Fitting a nanobody to rat Mamdc4

How does a binder cover a patch of greasy side chains while satisfying the polar groups around it? This site on rat apical endosomal glycoprotein (Mamdc4) mixes hydrophobic strands and loop prolines with charged side chains and exposed backbone. Burying nonpolar surface is generally favorable, but polar groups stripped of water need new partners.

The target sequence: SHHMATDFETGLGPWTQLEGWTRNFSAGSMVSPAWPHRDHSRNSAYGFFLVSVAKPGTTAVLYSPEFQGSVSYNCSFTFYYYLHGSEANQFQLFVQAQGLNTTQPPVLLRSRHGELGTAWVRDRVNIQSAHPFRILLAGETGPGGFVGLDDLIMSNHCIL

The starting binder, a nanobody of 121 residues: DVQLVESGGGLVQAGGSLRLSCAASGFTFSEYWMYWGRQAPGKGREWVSFISRSGAYTAYASSVKGRFTISRDNAKNTLYLQMNNLKPEDTALYYCAKFTDSSWTHEFDSWGQGTQVTVSS

Predicted complex (target, then binder):
């Protein structure tokens, strides 16, 4: 396969976290009542996902390896997220151009907030960048809430 | 309406320091990621630094990393940029901006009028 897929079952894969995202699984539900009962990738209480453990007012940050530039919409990123238990939950997806001479701020492609129920939500963005780029995933968990990520999939047109 | 008002610019010699402020109104400041950009005469706008809603995560353009520090005070609705060890190439109009998710471009981000920083050699 040429695509990059990360289900968090054995680690972060190619993703790098700066802080605030932690691999965990549902059977530890003593953490919060907002905790999902099952992960997405294995539909299991023992399957792993990432959870934002950032306290309210802090930010969890994760980013991809560097991809080559893509000037068409063929490169797509599919991801699953979970926002439950607080109206103050936040999730942002940025694309940051890389390299010595990048002059543009990160592009905010998705911003989600609040309470979205007890199901994992699928979304997809198409990525266009004239320069090499990274994807930046940010989460902030509201009081009593849960912000999760699972199944991060780059299409096979997204070239490392 | 969203208003962003920058201040603190001026003329400074190379090696000097300035602290820029951006007063925000017309929106809930603490709910938005913010950034500083700059525009030198005859050049396009370039980003300088951005900061998460809480201020816990910051990032910098390579040209300013280690010399500039972005921060925010959500109680005062104010964004800051501390600029140290200034160089002539830092001469530009500096503006603060609020991210939106409206497009692949930044033309719909809200931004201020800017404050001029001039660094003499």
């Amino acid at each position: 396969s040429h695509h990059m897929a990360t289900d968090f079952e054995t680690g972060l894969g190619p993703w790098t976290q700066l802080e605030g995202w932690t691999r965990n699984f549902s059977a530890g539900s003593m953490v919060s009542p907002a905790w999902p009962h099952r992960d997405h990738s294995r539909n299991s209480a023992y399957g792993f996902f990432l959870v934002s453990v950032a306290k309210p007012g802090t930010t969890a940050v994760l980013y991809s390896p560097e991809f080559q530039g893509s000037v068409s919409y063929n490169c797509s990123f599919t991801f699953y997220y979970y926002l439950h238990g607080s109206e103050a939950n936040q999730f942002q997806l940025f694309v940051q151009a890389q390299g010595l001479n990048t002059t543009q701020p990160p592009v905010l492609l998705r911003s989600r907030h609040g309470e979205l129920g007890t199901a994992w939500v699928r979304d997809r963005v198409n990525i266009q960048s004239a320069h090499p780029f990274r994807i930046l995933l940010a989460g902030e968990t509201g009081p009593g809430g849960f912000v999760g990520l699972d199944d991060l999939i780059m299409s096979n047109h997204c070239i490392l | 309406d969203v208003q962003l008002v920058e201040s603190g610019g001026g003329l400074v010699q190379a090696g000097g320091s300035l602290r820029l402020s951006c007063a925000a109104s017309g929106f809930t400041f603490s709910e938005y990621w913010m950034y500083w950009g700059r525009q030198a005469p005859g050049k396009g706008r370039e980003w300088v630094s951005f900061i998460s809603r809480s201020g816990a995560y910051t990032a910098y353009a390579s040209s300013v990393k280690g010399r500039f520090t972005i921060s925010r005070d959500n109680a005062k609705n104010t964004l800051y940029l501390q600029m140290n060890n200034l160089k002539p190439e830092d001469t530009a109009l500096y503006y603060c901006a609020k991210f939106t998710d409206s497009s692949w471009t930044h033309e719909f981000d809200s931004w201020g009028q800017g404050t001029q920083v001039t660094v003499s050699s």

All structures here are computed, as are the binding verdicts drawn from them; nothing is measured. Residues are numbered sequentially along each chain, without an antibody numbering scheme, and CDR1 to CDR3 are the nanobody's binding loops. Each variant is made from and compared with the template, the best design so far.

After A56Q, does the binder bind the target more or less avidly?

Prediction: Apparently neither; binding looks unchanged. In CDR2, Ala56 rests against target Thr58. Glutamine instead lies against target Gly57 and hydrogen-bonds to the backbone of both residues. These bonds may only repay the cost of shedding water. The template keeps alanine.

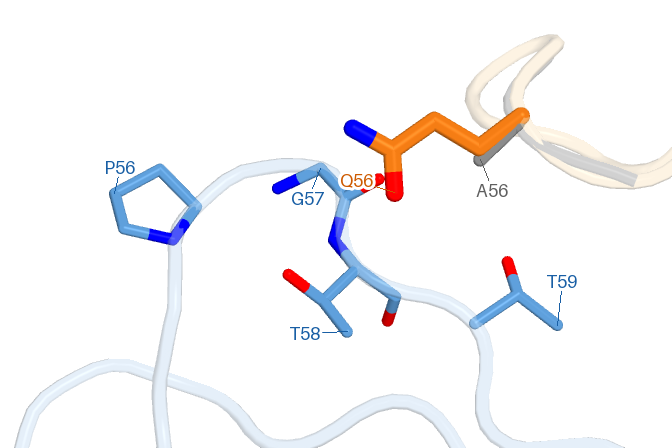
A56Q, with the old side chain in gray, the new one in orange, and target Pro56, Gly57, Thr58 and Thr59 in blue. Each close-up shows one of several predicted models, with close polar atoms joined by dashes; the text goes by what most predictions agree on, which may be fewer bonds.

Should A56K go into the affinity-maturation round?

Prediction: Optional; binding seems unaffected. Lysine trades alanine's packing against target Thr58 for glancing contact with target Glu19 and Gly57 through Thr59. The long, flexible chain seems to find no firm partner, and it is not carried forward.

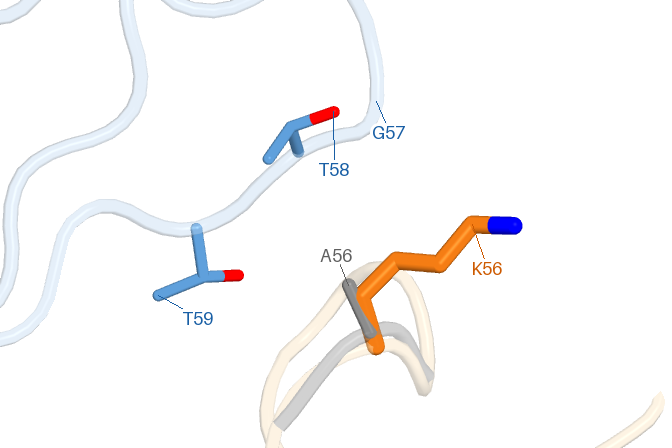
A56K beside target Gly57, Thr58 and Thr59.

Which tag fits the A56T variant: better, worse or tie?

Prediction: Better. Threonine preserves the contact with target Thr58 and adds hydrogen bonds to both the backbone and side chain of target Thr59. A short, hydroxyl-bearing residue plausibly fits this loop with less loss of freedom than glutamine or lysine. A56T joins the template.

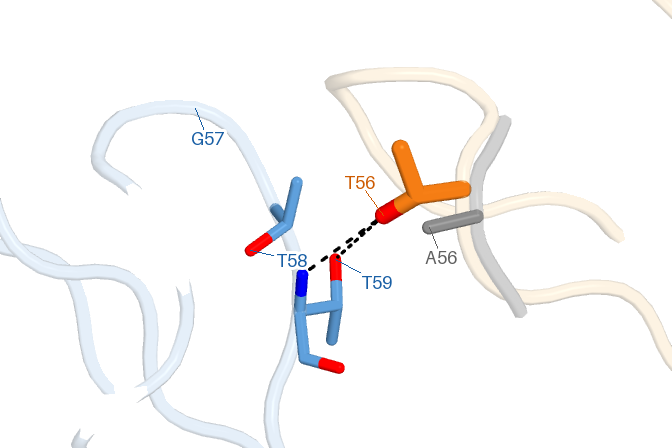
A56T beside target Gly57, Thr58 and Thr59.

Does F99W leave the target bound more firmly than the template does?

Prediction: No, about as firmly. Phe99, in CDR3, sits on a hydrophobic patch formed by target Phe94, Pro106 and Leu108. Tryptophan covers the same residues and hydrogen-bonds to the Pro106 backbone. Elsewhere, binder Trp104 loses a hydrogen bond to the backbone of target Asn126, so gains and losses may cancel. Phe99 stays.

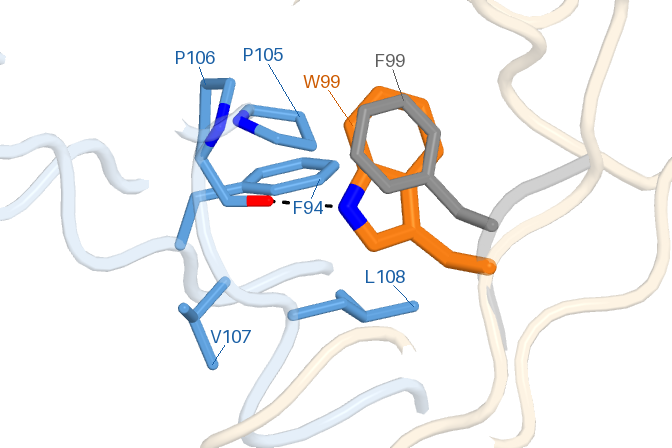
F99W with target Phe94 and Pro105 through Leu108.

Should the F99M variant bind the target worse than the template?

Prediction: Yes, worse. Methionine still reaches target Phe94 and Pro106 but misses Leu108, and the salt bridge from binder Arg53 to target Glu140 disappears. In this template, thinner coverage of the patch and the accompanying shifts could both contribute. Phe99 is retained.

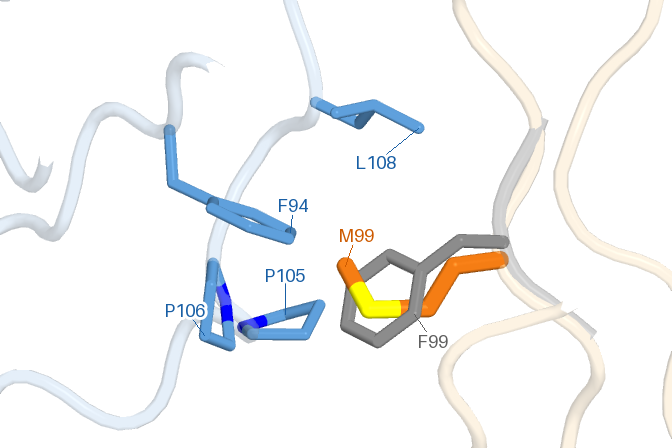
F99M with target Phe94, Pro105, Pro106 and Leu108.

Does F99Y leave binding intact?

Prediction: Yes, and it improves it. Like phenylalanine, tyrosine lies against target Phe94 and Leu108, but at target Pro106 it exchanges packing for a hydrogen bond to the backbone. Tryptophan also bonds there without benefit, so tyrosine's smaller ring may be easier to accommodate. F99Y enters the template.

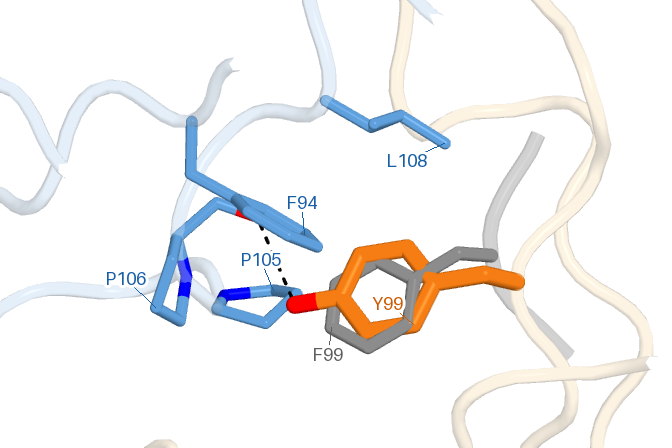
F99Y with target Phe94, Pro105, Pro106 and Leu108.

After S54Q and W104E together, is the target bound more or less avidly?

Prediction: Neither, it seems. In CDR2, Ser54 hydrogen-bonds to target Thr59 and the Gly57 backbone, whereas glutamine only leans on Gly57. In CDR3, Trp104 touches target Leu109, whereas glutamate finds no lasting partner. New packing by binder Ser102 against target Arg110 and Ser111 may compensate, but the mutations cannot be judged separately. Neither is kept.

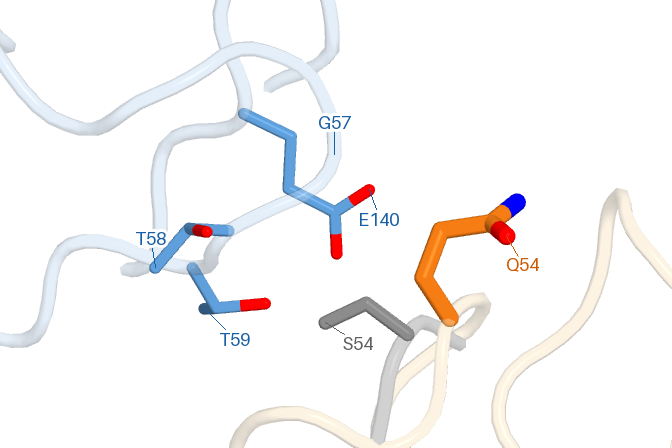
S54Q with target Gly57, Thr58, Thr59 and Glu140.

Should the pair Y99F and D101M go into affinity maturation?

Prediction: Optional; binding looks much the same. Removing the hydroxyl from binder Tyr99 costs the hydrogen bond to target Pro106, and the ring leaves Leu108. Nearby in CDR3, Asp101 only grazes target Ser111, while methionine stretches along Leu108 through Ser111. One mutation may offset the other. The template is unchanged.

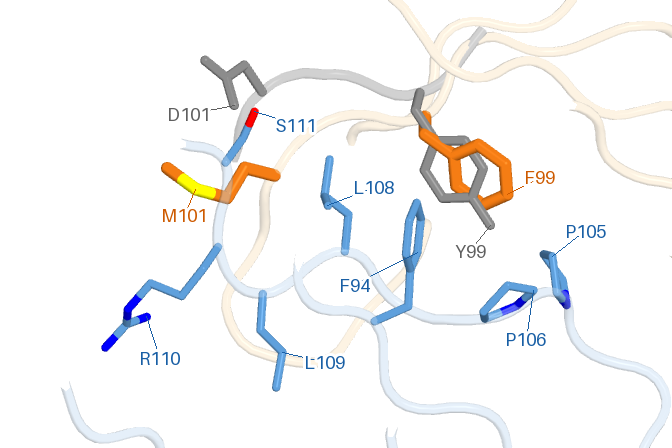
Y99F and D101M with target Phe94, Pro105, Pro106 and Leu108 through Ser111.

Is the variant combining S54Q and D101M better, worse or a tie?

Prediction: A tie. Binder Gln54 again lacks serine's hydrogen bonds, while Met101 replaces aspartate's faint contact with packing against target Leu109 and Arg110. Binder Ser102 also gains a backbone hydrogen bond with target Leu108. The closer fit along this strand may balance the losses in CDR2. Neither mutation is adopted.

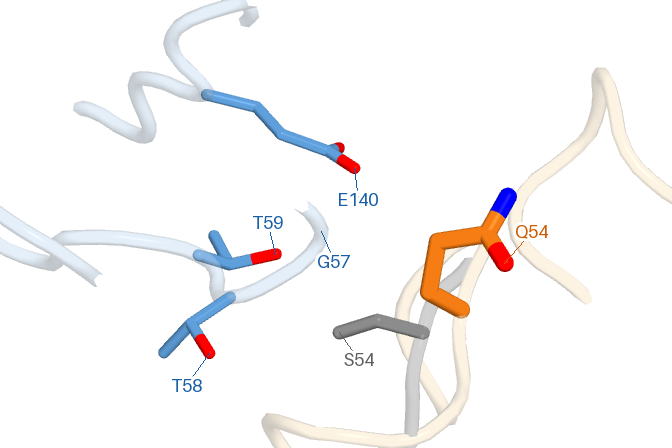
S54Q near target Gly57, Thr58, Thr59 and Glu140.

With D101E and S102G, is the target held more firmly than by the template?

Prediction: Yes, more firmly. Binder Asp101 and Ser102 merely brush target Ser111 and Leu108, respectively. Glutamate, one carbon longer than aspartate, lies along target Leu109 and Arg110 and forms a salt bridge with Arg112. Binder Gly102 hydrogen-bonds backbone to backbone with target Leu108. Greater reach and glycine's flexibility may both help, though this variant cannot divide the credit. Both mutations join the template.

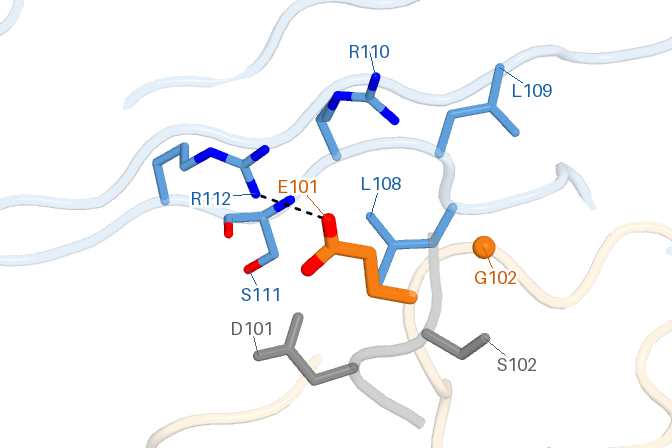
D101E and S102G along target Leu108 through Arg112.

Is the W33F variant expected to bind worse than the template?

Prediction: Yes, far worse. Trp33, in CDR1, spans target Thr59, Gln92, Phe94 and Ala138 and hydrogen-bonds to Gln92. Phenylalanine reaches only Gln92 and Phe94 and has no ring NH to donate. The size of the loss suggests that tryptophan's breadth, its hydrogen bond or both anchor the interface. Trp33 stays.

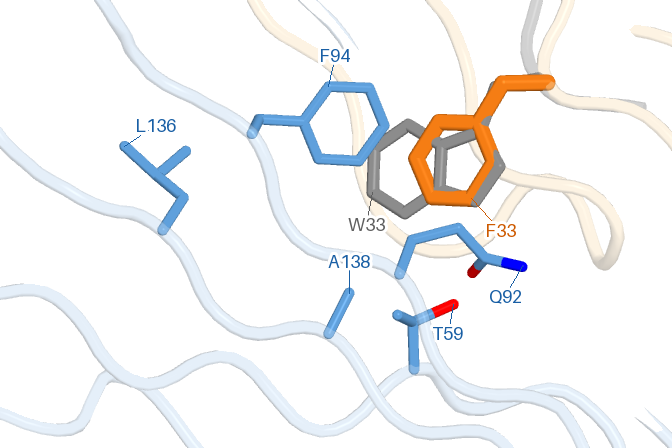
W33F with target Thr59, Gln92, Phe94, Leu136 and Ala138.

Does F50D leave binding intact?

Prediction: Yes, essentially untouched. Phe50, in CDR2, sits against target Phe94 and Pro106, while aspartate scarcely reaches Pro106. Replacing a ring with a charge beside a hydrophobic patch would ordinarily be costly, and the contacts do not explain the tolerance. The template keeps Phe50.

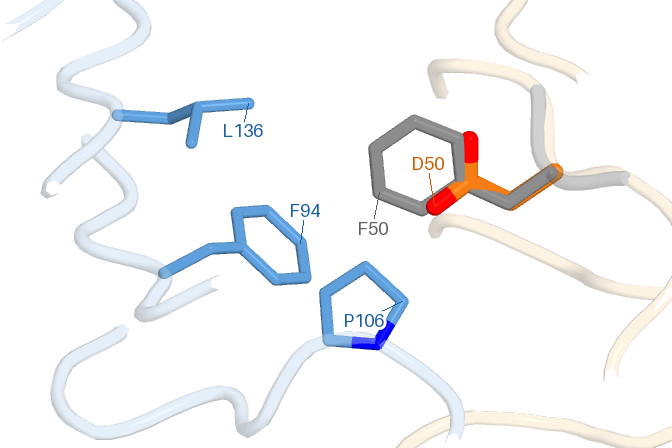
F50D with target Phe94, Pro106 and Leu136.

After E101N, does the nanobody bind more or less avidly?

Prediction: Less avidly, it seems. Shorter and neutral, asparagine settles against target Ser111, giving up the packing along Leu109 and Arg110 and the salt bridge to Arg112. The backbone bond with target Leu108 passes from binder Gly102 to Ser103. Because glycine is present in both designs, this comparison isolates a contribution from Glu101, probably through its reach and charge. Glu101 remains.

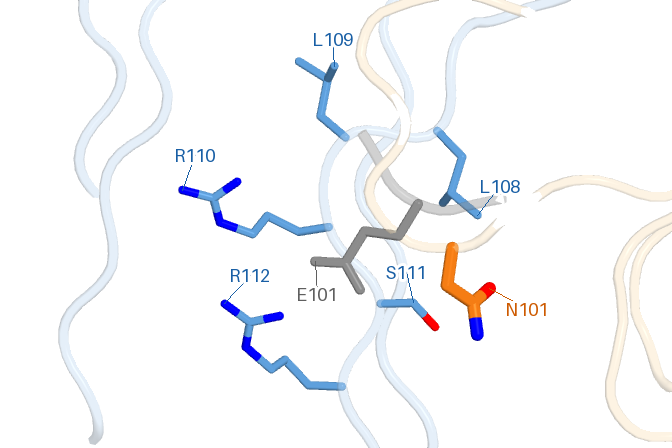
E101N along target Leu108 through Arg112.

How should the Y99M variant be tagged: better, worse or tie?

Prediction: Tie. Methionine touches only target Phe94, losing tyrosine's contacts with Pro106 and Leu108, including the hydrogen bond. This is surprising, since in the earlier template methionine ranks below phenylalanine and tyrosine above it. Binder Glu101 now picks up target Leu108 and may cushion the loss, though that explanation is uncertain. Tyr99 is kept.

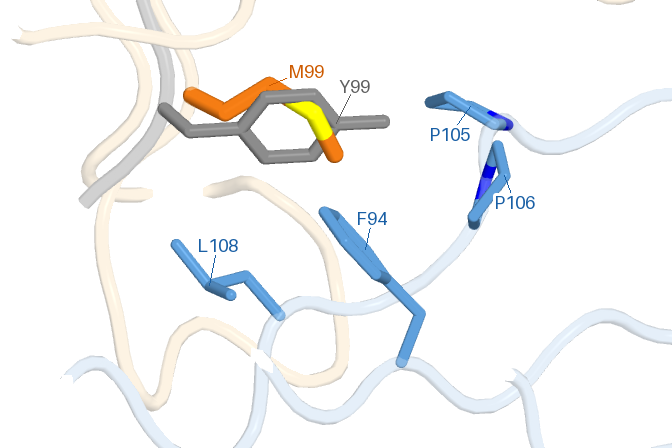
Y99M with target Phe94, Pro105, Pro106 and Leu108.

The best design overall carries A56T, F99Y, D101E and S102G. It is predicted to bind far better than the starting nanobody, and its interface is modelled with confidence.

Its sequence: DVQLVESGGGLVQAGGSLRLSCAASGFTFSEYWMYWGRQAPGKGREWVSFISRSGTYTAYASSVKGRFTISRDNAKNTLYLQMNNLKPEDTALYYCAKYTEGSWTHEFDSWGQGTQVTVSS

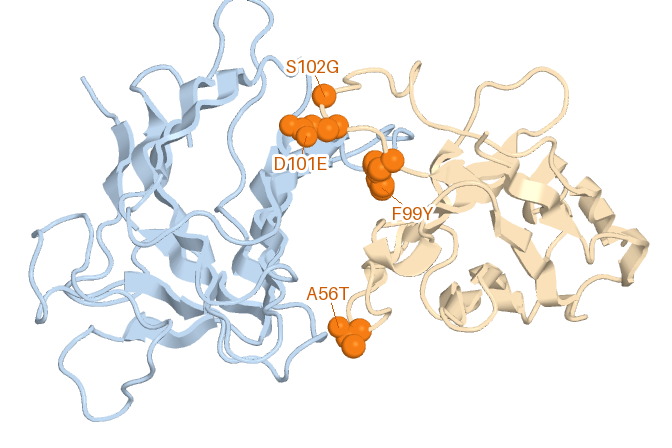
The final complex, with the target in pale blue, the binder in pale orange and the side chains that differ from the start as orange spheres.

What does this target want from a binder? The predictions favor tryptophan at binder position 33, spread over target Phe94 and bonded to Gln92. They favor threonine at 56 to bond with target Thr59, and glutamate at 101, alongside glycine at 102, to follow the target strand from Leu108 to Arg112. Tyrosine suits position 99, although its advantage depends on its surroundings. Binder Trp47, Arg53, Tyr57 and His106 also support the modelled interface but are untested.

The predictions argue against shrinking binder Trp33 to phenylalanine or replacing Glu101 with asparagine, and methionine at 99 is a risk. Long side chains at 56 bring no expected gain, while positions 50, 54 and 104 appear more forgiving, the last two judged only in paired mutations.